Interviewer: What surface of the target does this antibody cover?

Designer: The target is a DUF4327 domain-containing protein from Gloeobacterales. The antibody Fv covers a mostly helical patch, where glutamates lie among hydrophobic and small polar side chains, along with a few loop residues. All the structures and outcomes we discuss are computed predictions, and none is a measurement.

Interviewer: The target sequence is MVQAVRFSMDSLRREVRYRLESGNVLRSQPVAVLSKFYAPEEWCSLVEQLELLDIRLHDRLGELLGREEWPND

The starting Fv is VH: EVQLVQSGAEVKKPGASVKVSCKASGYNIELLPMHWVRQAPGQGLEWIGGIILVFDQRKYRRKFQGRVTMTADTSTSTVYMELSSLRSEDTAVYYCTRMSLLWFLPRFDYWGQGTLVTVSS VL: DVQVTQSPSSLSASVGDRVTITCRSSQSVNSSNRRTSLSWYLHKPGKAPQLLIYGISNRASGVPDRFSGSGSGTDFTLTISSLQPEDFATYYCLQSSNWSNTFGQGTKVEIK

How do we tell the residues apart?

Designer: H: marks the binder's heavy chain and L: its light chain, while target residues have no prefix. Numbering is sequential along each chain, not by an antibody scheme.

Interviewer: At the start, H:F55 in CDR-H2 rests on P40 and W43. H:L101 in CDR-H3 touches C44 and S45, and its backbone hydrogen-bonds to S45 and E48. Is binding worse or better with H:F55->P plus H:L101->W?

Designer: Worse, as predicted. Tryptophan adds E41, but proline makes no lasting contact, H:I52 leaves C44, and L:W99 leaves E41. Losing the phenyl ring may be the cost, though the edits cannot be separated.

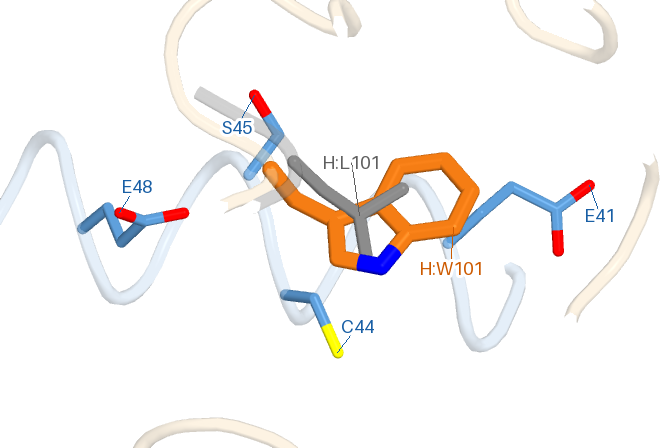
H:L101->W beside E41, C44, S45 and E48, with the old side chain gray, the new one orange and target residues blue. Dashes in these pictures mark polar contacts in a single prediction; a bond that most other predictions lack is treated as absent in the text.

Interviewer: H:I52 in CDR-H2 lies against C44. Suppose someone swaps in H:I52->L. Is that an upgrade for binding?

Designer: Yes, a predicted upgrade, and this variant becomes the current lead. Leucine still meets C44, and H:Q57 now reaches P40. Moving the side chain's branch point probably lets the loop settle more comfortably.

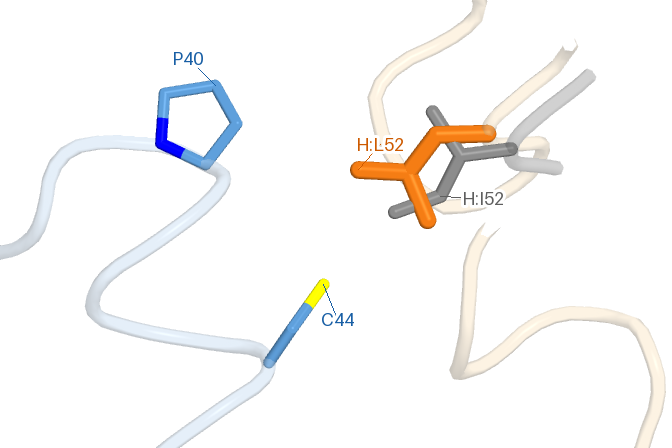
H:I52->L with P40 and C44.

Interviewer: Nearby, H:V54 only grazes W43. Should I expect H:V54->L to leave binding intact, or change it?

Designer: Expect it to stay about the same, so the current lead keeps valine. Leucine also just brushes W43, apparently adding little useful surface. H:D109 sits near the similarly charged E48 in this variant.

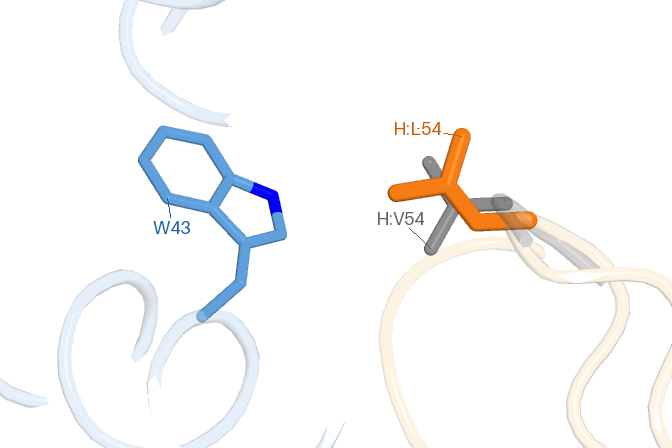
H:V54->L with W43.

Interviewer: H:L52 contacts C44. Can H:L52->M be regarded as beneficial for engaging the target?

Designer: No, it is predicted to be highly detrimental. Methionine touches both P40 and C44, and the L:W99 backbone bonds to E41. However, H:Q57 leaves P40 and H:W103 loses its backbone bond to S45, suggesting that the longer side chain disturbs how the loops sit.

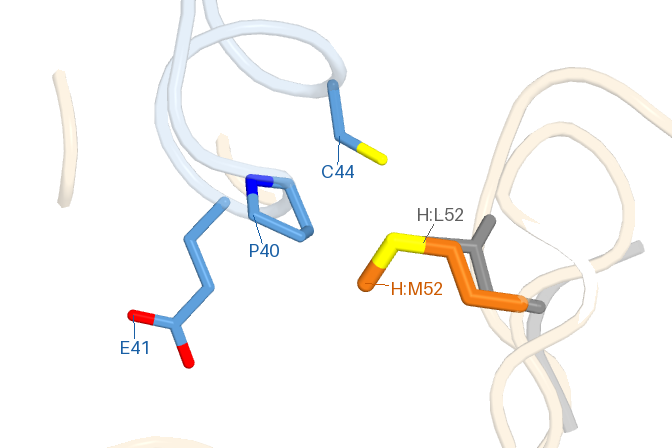
H:L52->M with P40, E41 and C44.

Interviewer: In CDR-H3, H:S100 hydrogen-bonds to E48, while H:F104 covers V5, E42 and S45 and bonds to S45 through its backbone. Does the variant with H:S100->I and H:F104->R retain less affinity than the current lead?

Designer: Yes, far less in the prediction. It has no reliable placement, so there are no contacts to interpret. Removing a hydroxyl and replacing a hydrophobic ring with a charge could each hurt.

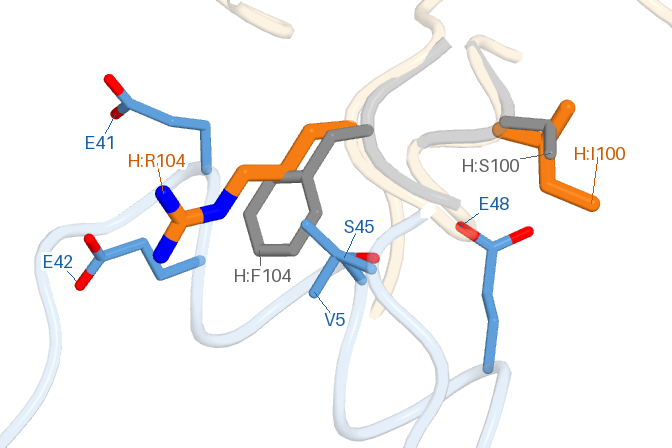
H:S100->I and H:F104->R laid onto the earlier design's pose, with V5, E42, S45 and E48.

Interviewer: H:W103 lies across the target's R6, Q49 and L52, with a backbone bond to S45. Would H:W103->N make the Fv bind any differently?

Designer: Yes, it is modelled to bind much more weakly. The Fv shifts, and asparagine touches only V5. H:F55 gains C44 and L:R34 forms a salt bridge with E42, but H:L101 leaves C44, H:Q57 leaves P40, and H:D109 approaches E48. The broad indole ring likely anchors the loop.

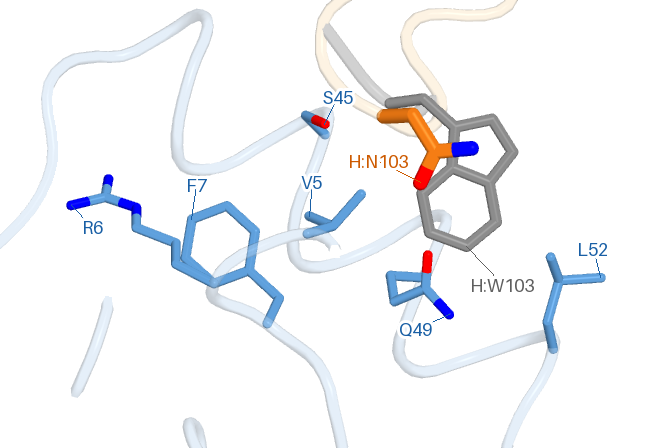
H:W103->N with V5, R6, Q49 and L52 of the target.

Interviewer: H:F55 sits against P40 and W43. Is binding worse or better with H:F55->W?

Designer: Far worse, by prediction. Tryptophan touches the same residues, and H:D109 comes near E48, as it also does in the harmless H:V54->L variant. The contacts don't explain so large a loss.

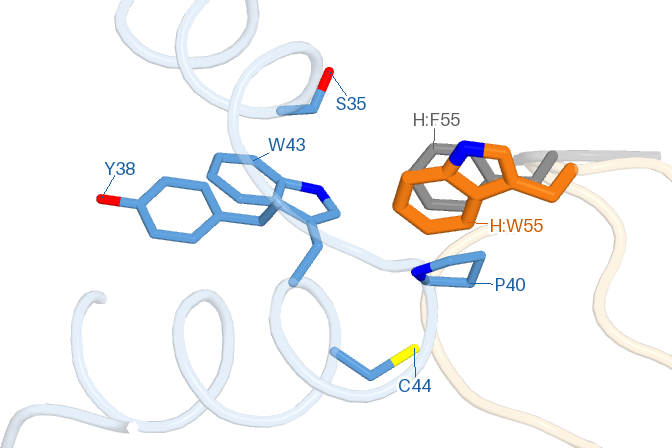
H:F55->W with P40, W43 and their neighbours.

Interviewer: H:F104 covers V5, E42 and S45. Suppose someone swaps in H:F104->S. Would that be an upgrade?

Designer: No, a steep predicted downgrade, with no dependable binding geometry. Serine is presumably too small and polar to cover that surface.

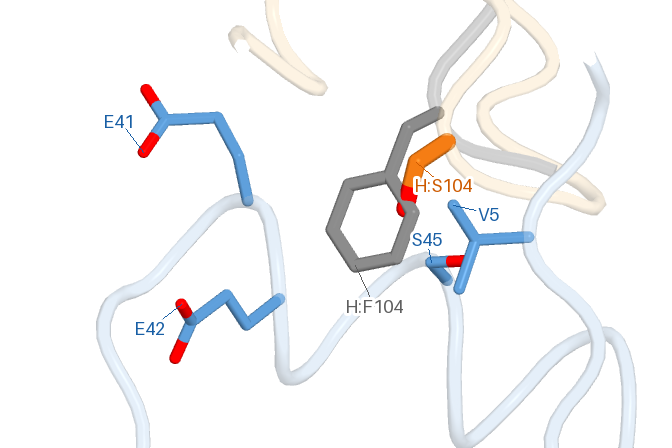
H:F104->S with V5, E41, E42 and S45.

Interviewer: H:L32 in CDR-H1 touches C44 and E48, and H:W103 spans the target's R6, Q49 and L52. Should I expect H:L32->Y with H:W103->N to leave binding intact, or change it?

Designer: Expect a change for the worse. Tyrosine keeps E48 and trades C44 for contact and a hydrogen bond with E51. Asparagine holds only the backbone bond to S45, H:F104 loses V5, and H:D109 nears E48. The missing indole probably contributes, since that edit is damaging alone.

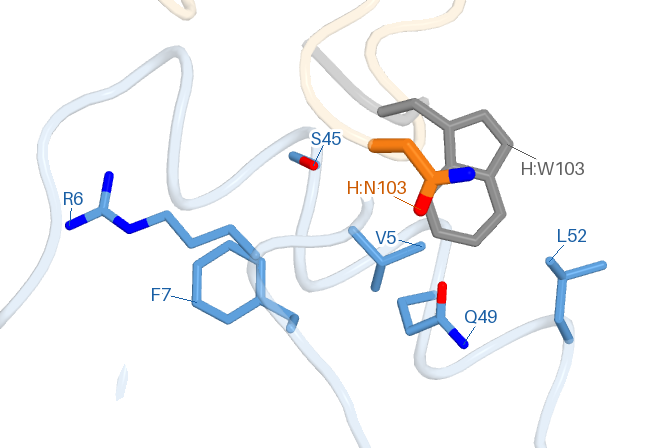
H:W103->N with R6, S45, Q49 and L52 of the target.

Interviewer: H:L101 rests on C44 and S45. Can H:L101->Y be regarded as beneficial?

Designer: Yes, it is predicted to be beneficial, and it joins H:I52->L in the current lead. Tyrosine keeps those contacts and the backbone bonds while reaching E41, although H:Q57 leaves P40. The ring likely helps by covering more helix. Tryptophan reaches E41 too, but its pairing with H:F55->P obscures its own effect.

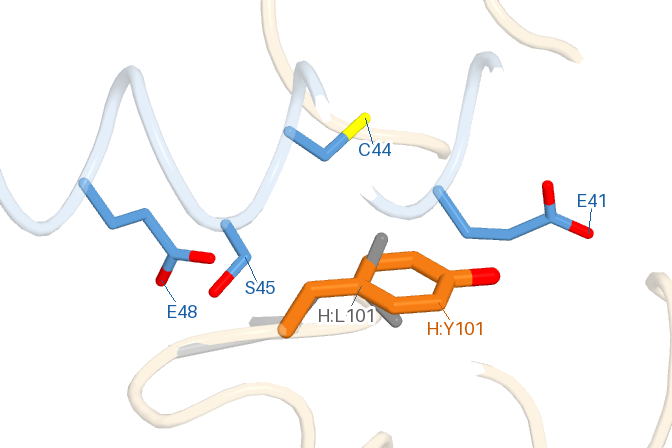
H:L101->Y with E41, C44, S45 and E48.

Interviewer: H:L32 still touches C44 and E48. Does the variant with H:L32->Y alone retain less affinity than the current lead?

Designer: Yes, its computed affinity is lower. Tyrosine keeps E48 and hydrogen-bonds to E51, while H:F104 gains F7 and L:W99 gains E41. The contact with C44 is lost, so leucine's hydrophobic fit there seems worth more than these additions.

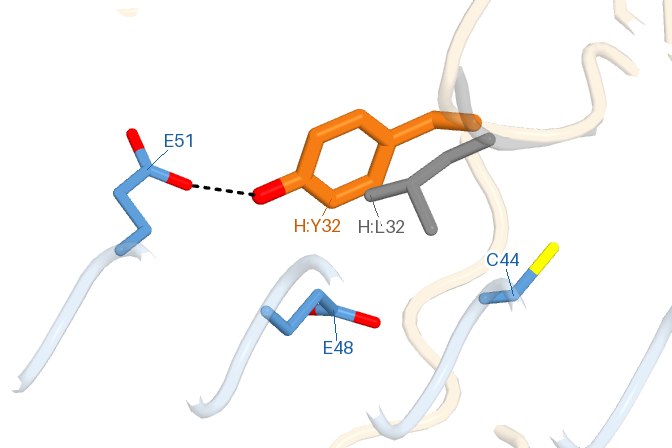
H:L32->Y with C44, E48 and E51.

Interviewer: H:L102 nestles among the target's E48, Q49 and L52, its backbone bonded to E48. Would H:L102->Y leave the Fv binding any differently?

Designer: Yes, far more weakly in the prediction. Tyrosine keeps the same partners, H:F104 gains F7, and the L:W99 backbone bonds to E41. But H:W103 loses the target's L52, so the larger ring may crowd its neighbour.

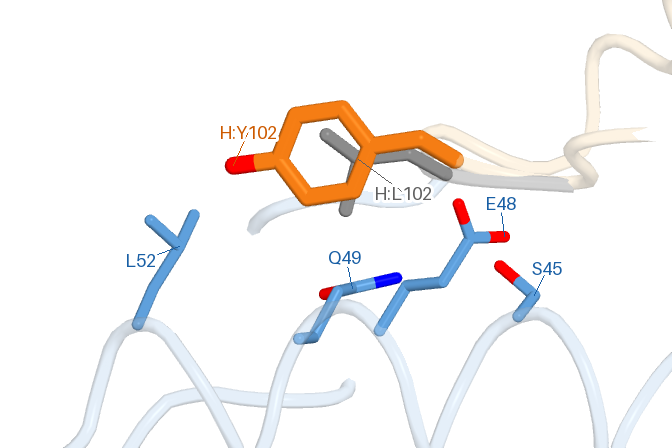
H:L102->Y with S45, E48, Q49 and L52 of the target.

Interviewer: H:S100 hydrogen-bonds to E48. Is binding worse or better with H:S100->R?

Designer: It is predicted to be far worse. Arginine lies against E48 and forms a salt bridge, L:R34 reaches V5, and L:W99 touches and bonds to E41. Those gains don't explain the result. Perhaps a site suited to serine cannot take that bulk without strain.

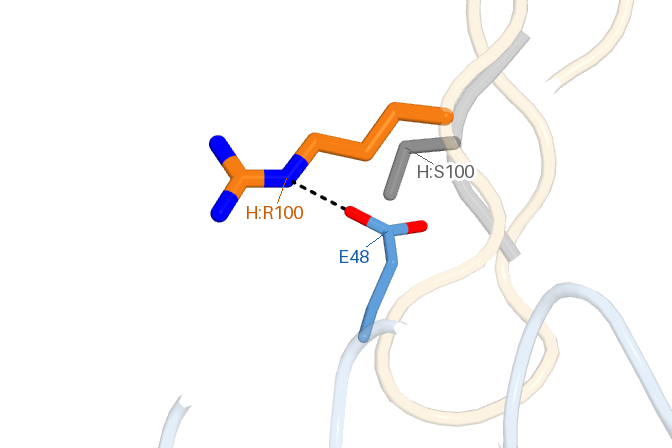
H:S100->R with E48.

Interviewer: H:Y101 covers E41, C44 and S45, while L:R35 in CDR-L1 only skims E41 and E42. Suppose someone swaps in H:Y101->A and L:R35->Q. Is that an upgrade?

Designer: No, a large predicted downgrade, and the Fv's placement becomes uncertain. Stripping the ring from the helix is a plausible cause, but losing a positive charge near the glutamates may matter too.

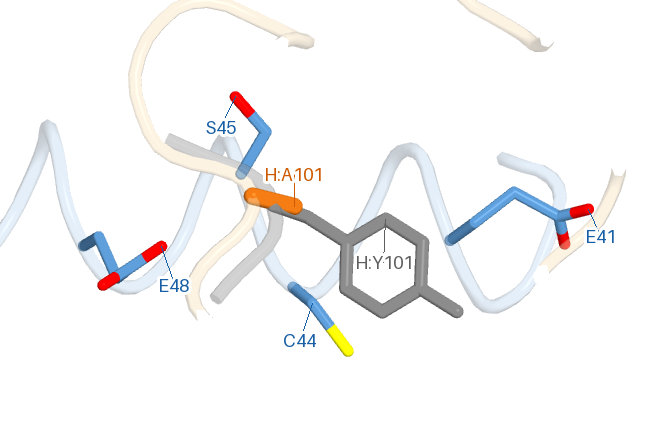
H:Y101->A with E41, C44, S45 and E48.

Interviewer: H:L52 remains against C44. Should I expect H:L52->Y to leave binding intact, or change it?

Designer: Expect it to become much worse. Tyrosine keeps C44 and hydrogen-bonds to the P40 backbone, while L:W99 touches and bonds to E41. Taken with methionine, this suggests a tight site where shape matters more than added contacts.

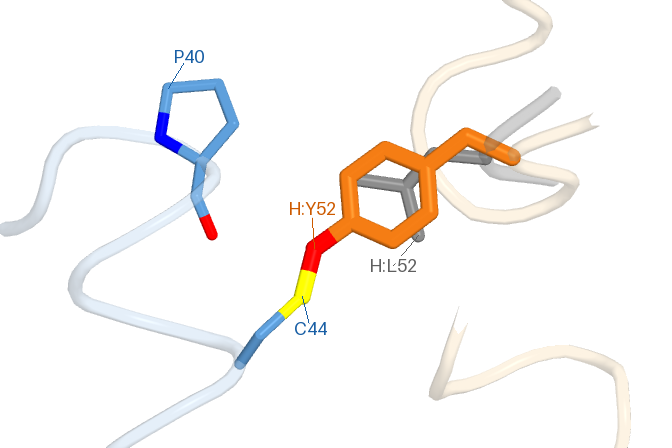
H:L52->Y with P40 and C44.

Interviewer: H:S100 has its hydrogen bond to E48. Can H:S100->Y be regarded as beneficial for engagement?

Designer: No, it is modelled as severely detrimental, with no trustworthy arrangement of the complex. Tyrosine also offers a hydroxyl, so size is the likelier problem, consistent with the arginine and isoleucine variants.

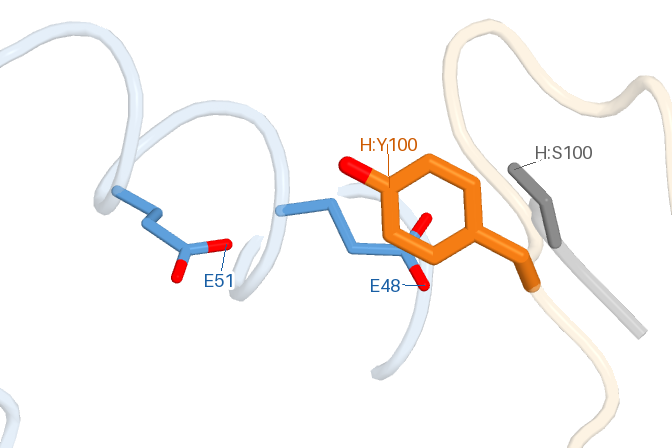
H:S100->Y with E48 and E51.

Interviewer: In the current lead, H:V54 has no stable contact, and H:F104 covers V5, E42 and S45. Does the variant with H:V54->F and H:F104->L retain less affinity?

Designer: No, it is predicted to hold more, and both edits enter the current lead. H:F54 reaches S35 and W43, while H:L104 preserves the old contacts, including the backbone bond to S45. The new ring may bridge a gap that valine and leucine cannot, but neither edit can be credited separately.

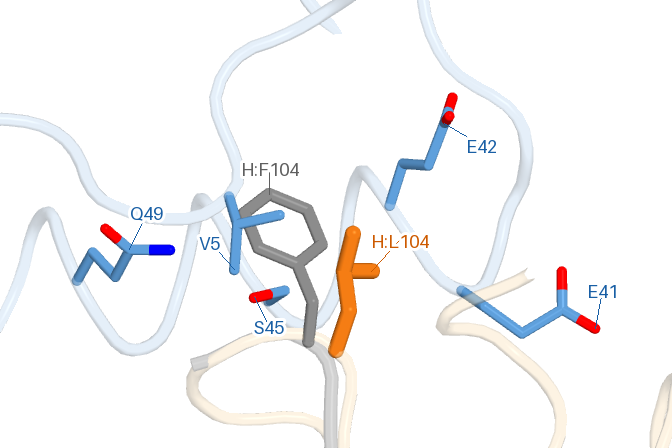
H:F104->L with V5, E42, S45 and their neighbours.

Interviewer: H:L104 touches V5, E42 and S45, and L:R35 now lies against E42 in a salt bridge. Would H:L104->F with L:R35->Y leave the Fv binding any differently?

Designer: Yes, more weakly as computed, so neither edit is kept. Phenylalanine makes the same contacts, and H:W103 gains A4. Tyrosine touches E41 and E42 but replaces the salt bridge with a hydrogen bond. Lost charge pairing could be responsible, as could a better fit for leucine at H:104.

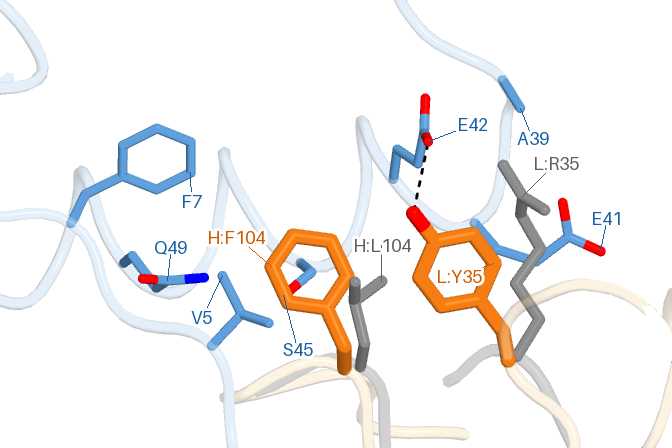
H:L104->F and L:R35->Y with V5, E41, E42 and S45.

Interviewer: Which design ranks best overall?

Designer: The one carrying H:I52->L, H:V54->F, H:L101->Y and H:F104->L. Its predicted binding is far better than the start's, and its interface is modelled with confidence.

Its sequence is VH: EVQLVQSGAEVKKPGASVKVSCKASGYNIELLPMHWVRQAPGQGLEWIGGILLFFDQRKYRRKFQGRVTMTADTSTSTVYMELSSLRSEDTAVYYCTRMSYLWLLPRFDYWGQGTLVTVSS VL: DVQVTQSPSSLSASVGDRVTITCRSSQSVNSSNRRTSLSWYLHKPGKAPQLLIYGISNRASGVPDRFSGSGSGTDFTLTISSLQPEDFATYYCLQSSNWSNTFGQGTKVEIK

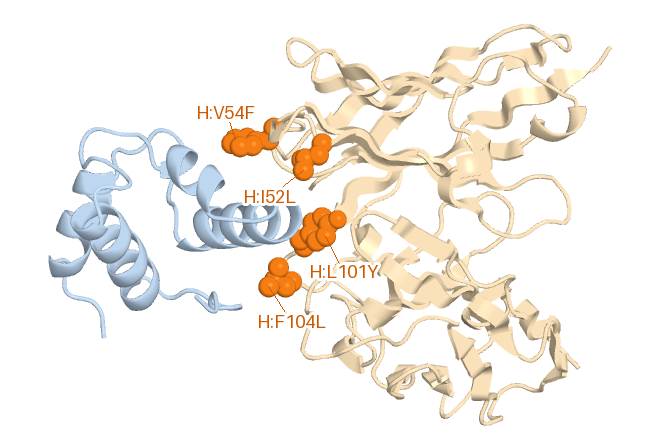
The whole final complex, with the target pale blue, the binder pale orange and side chains that differ from the start as orange spheres.

Interviewer: What does this target want from a binder?

Designer: The predictions favor a CDR-H3 whose backbone hydrogen-bonds to S45 and E48 while its side chains cover the surrounding surface. That means a small serine at H:100, tyrosine at H:101, leucine at H:102, tryptophan at H:103, and a hydrophobic leucine or phenylalanine at H:104.

Around that core, they favor leucines at H:32 and H:52 against C44, and phenylalanine at H:55 over P40 and W43. The best design also places H:L31 on V47 and L57, H:F54 on S35 and W43, and a positive L:R35 beside E42, though no variant isolates their contributions.

They disfavor bulk at H:100, longer or larger side chains at H:32, H:52, H:55 and H:102, and small polar replacements at H:103 or H:104. Even on this acidic surface, a new salt bridge or hydrogen bond is not expected to make up for a side chain that fits poorly.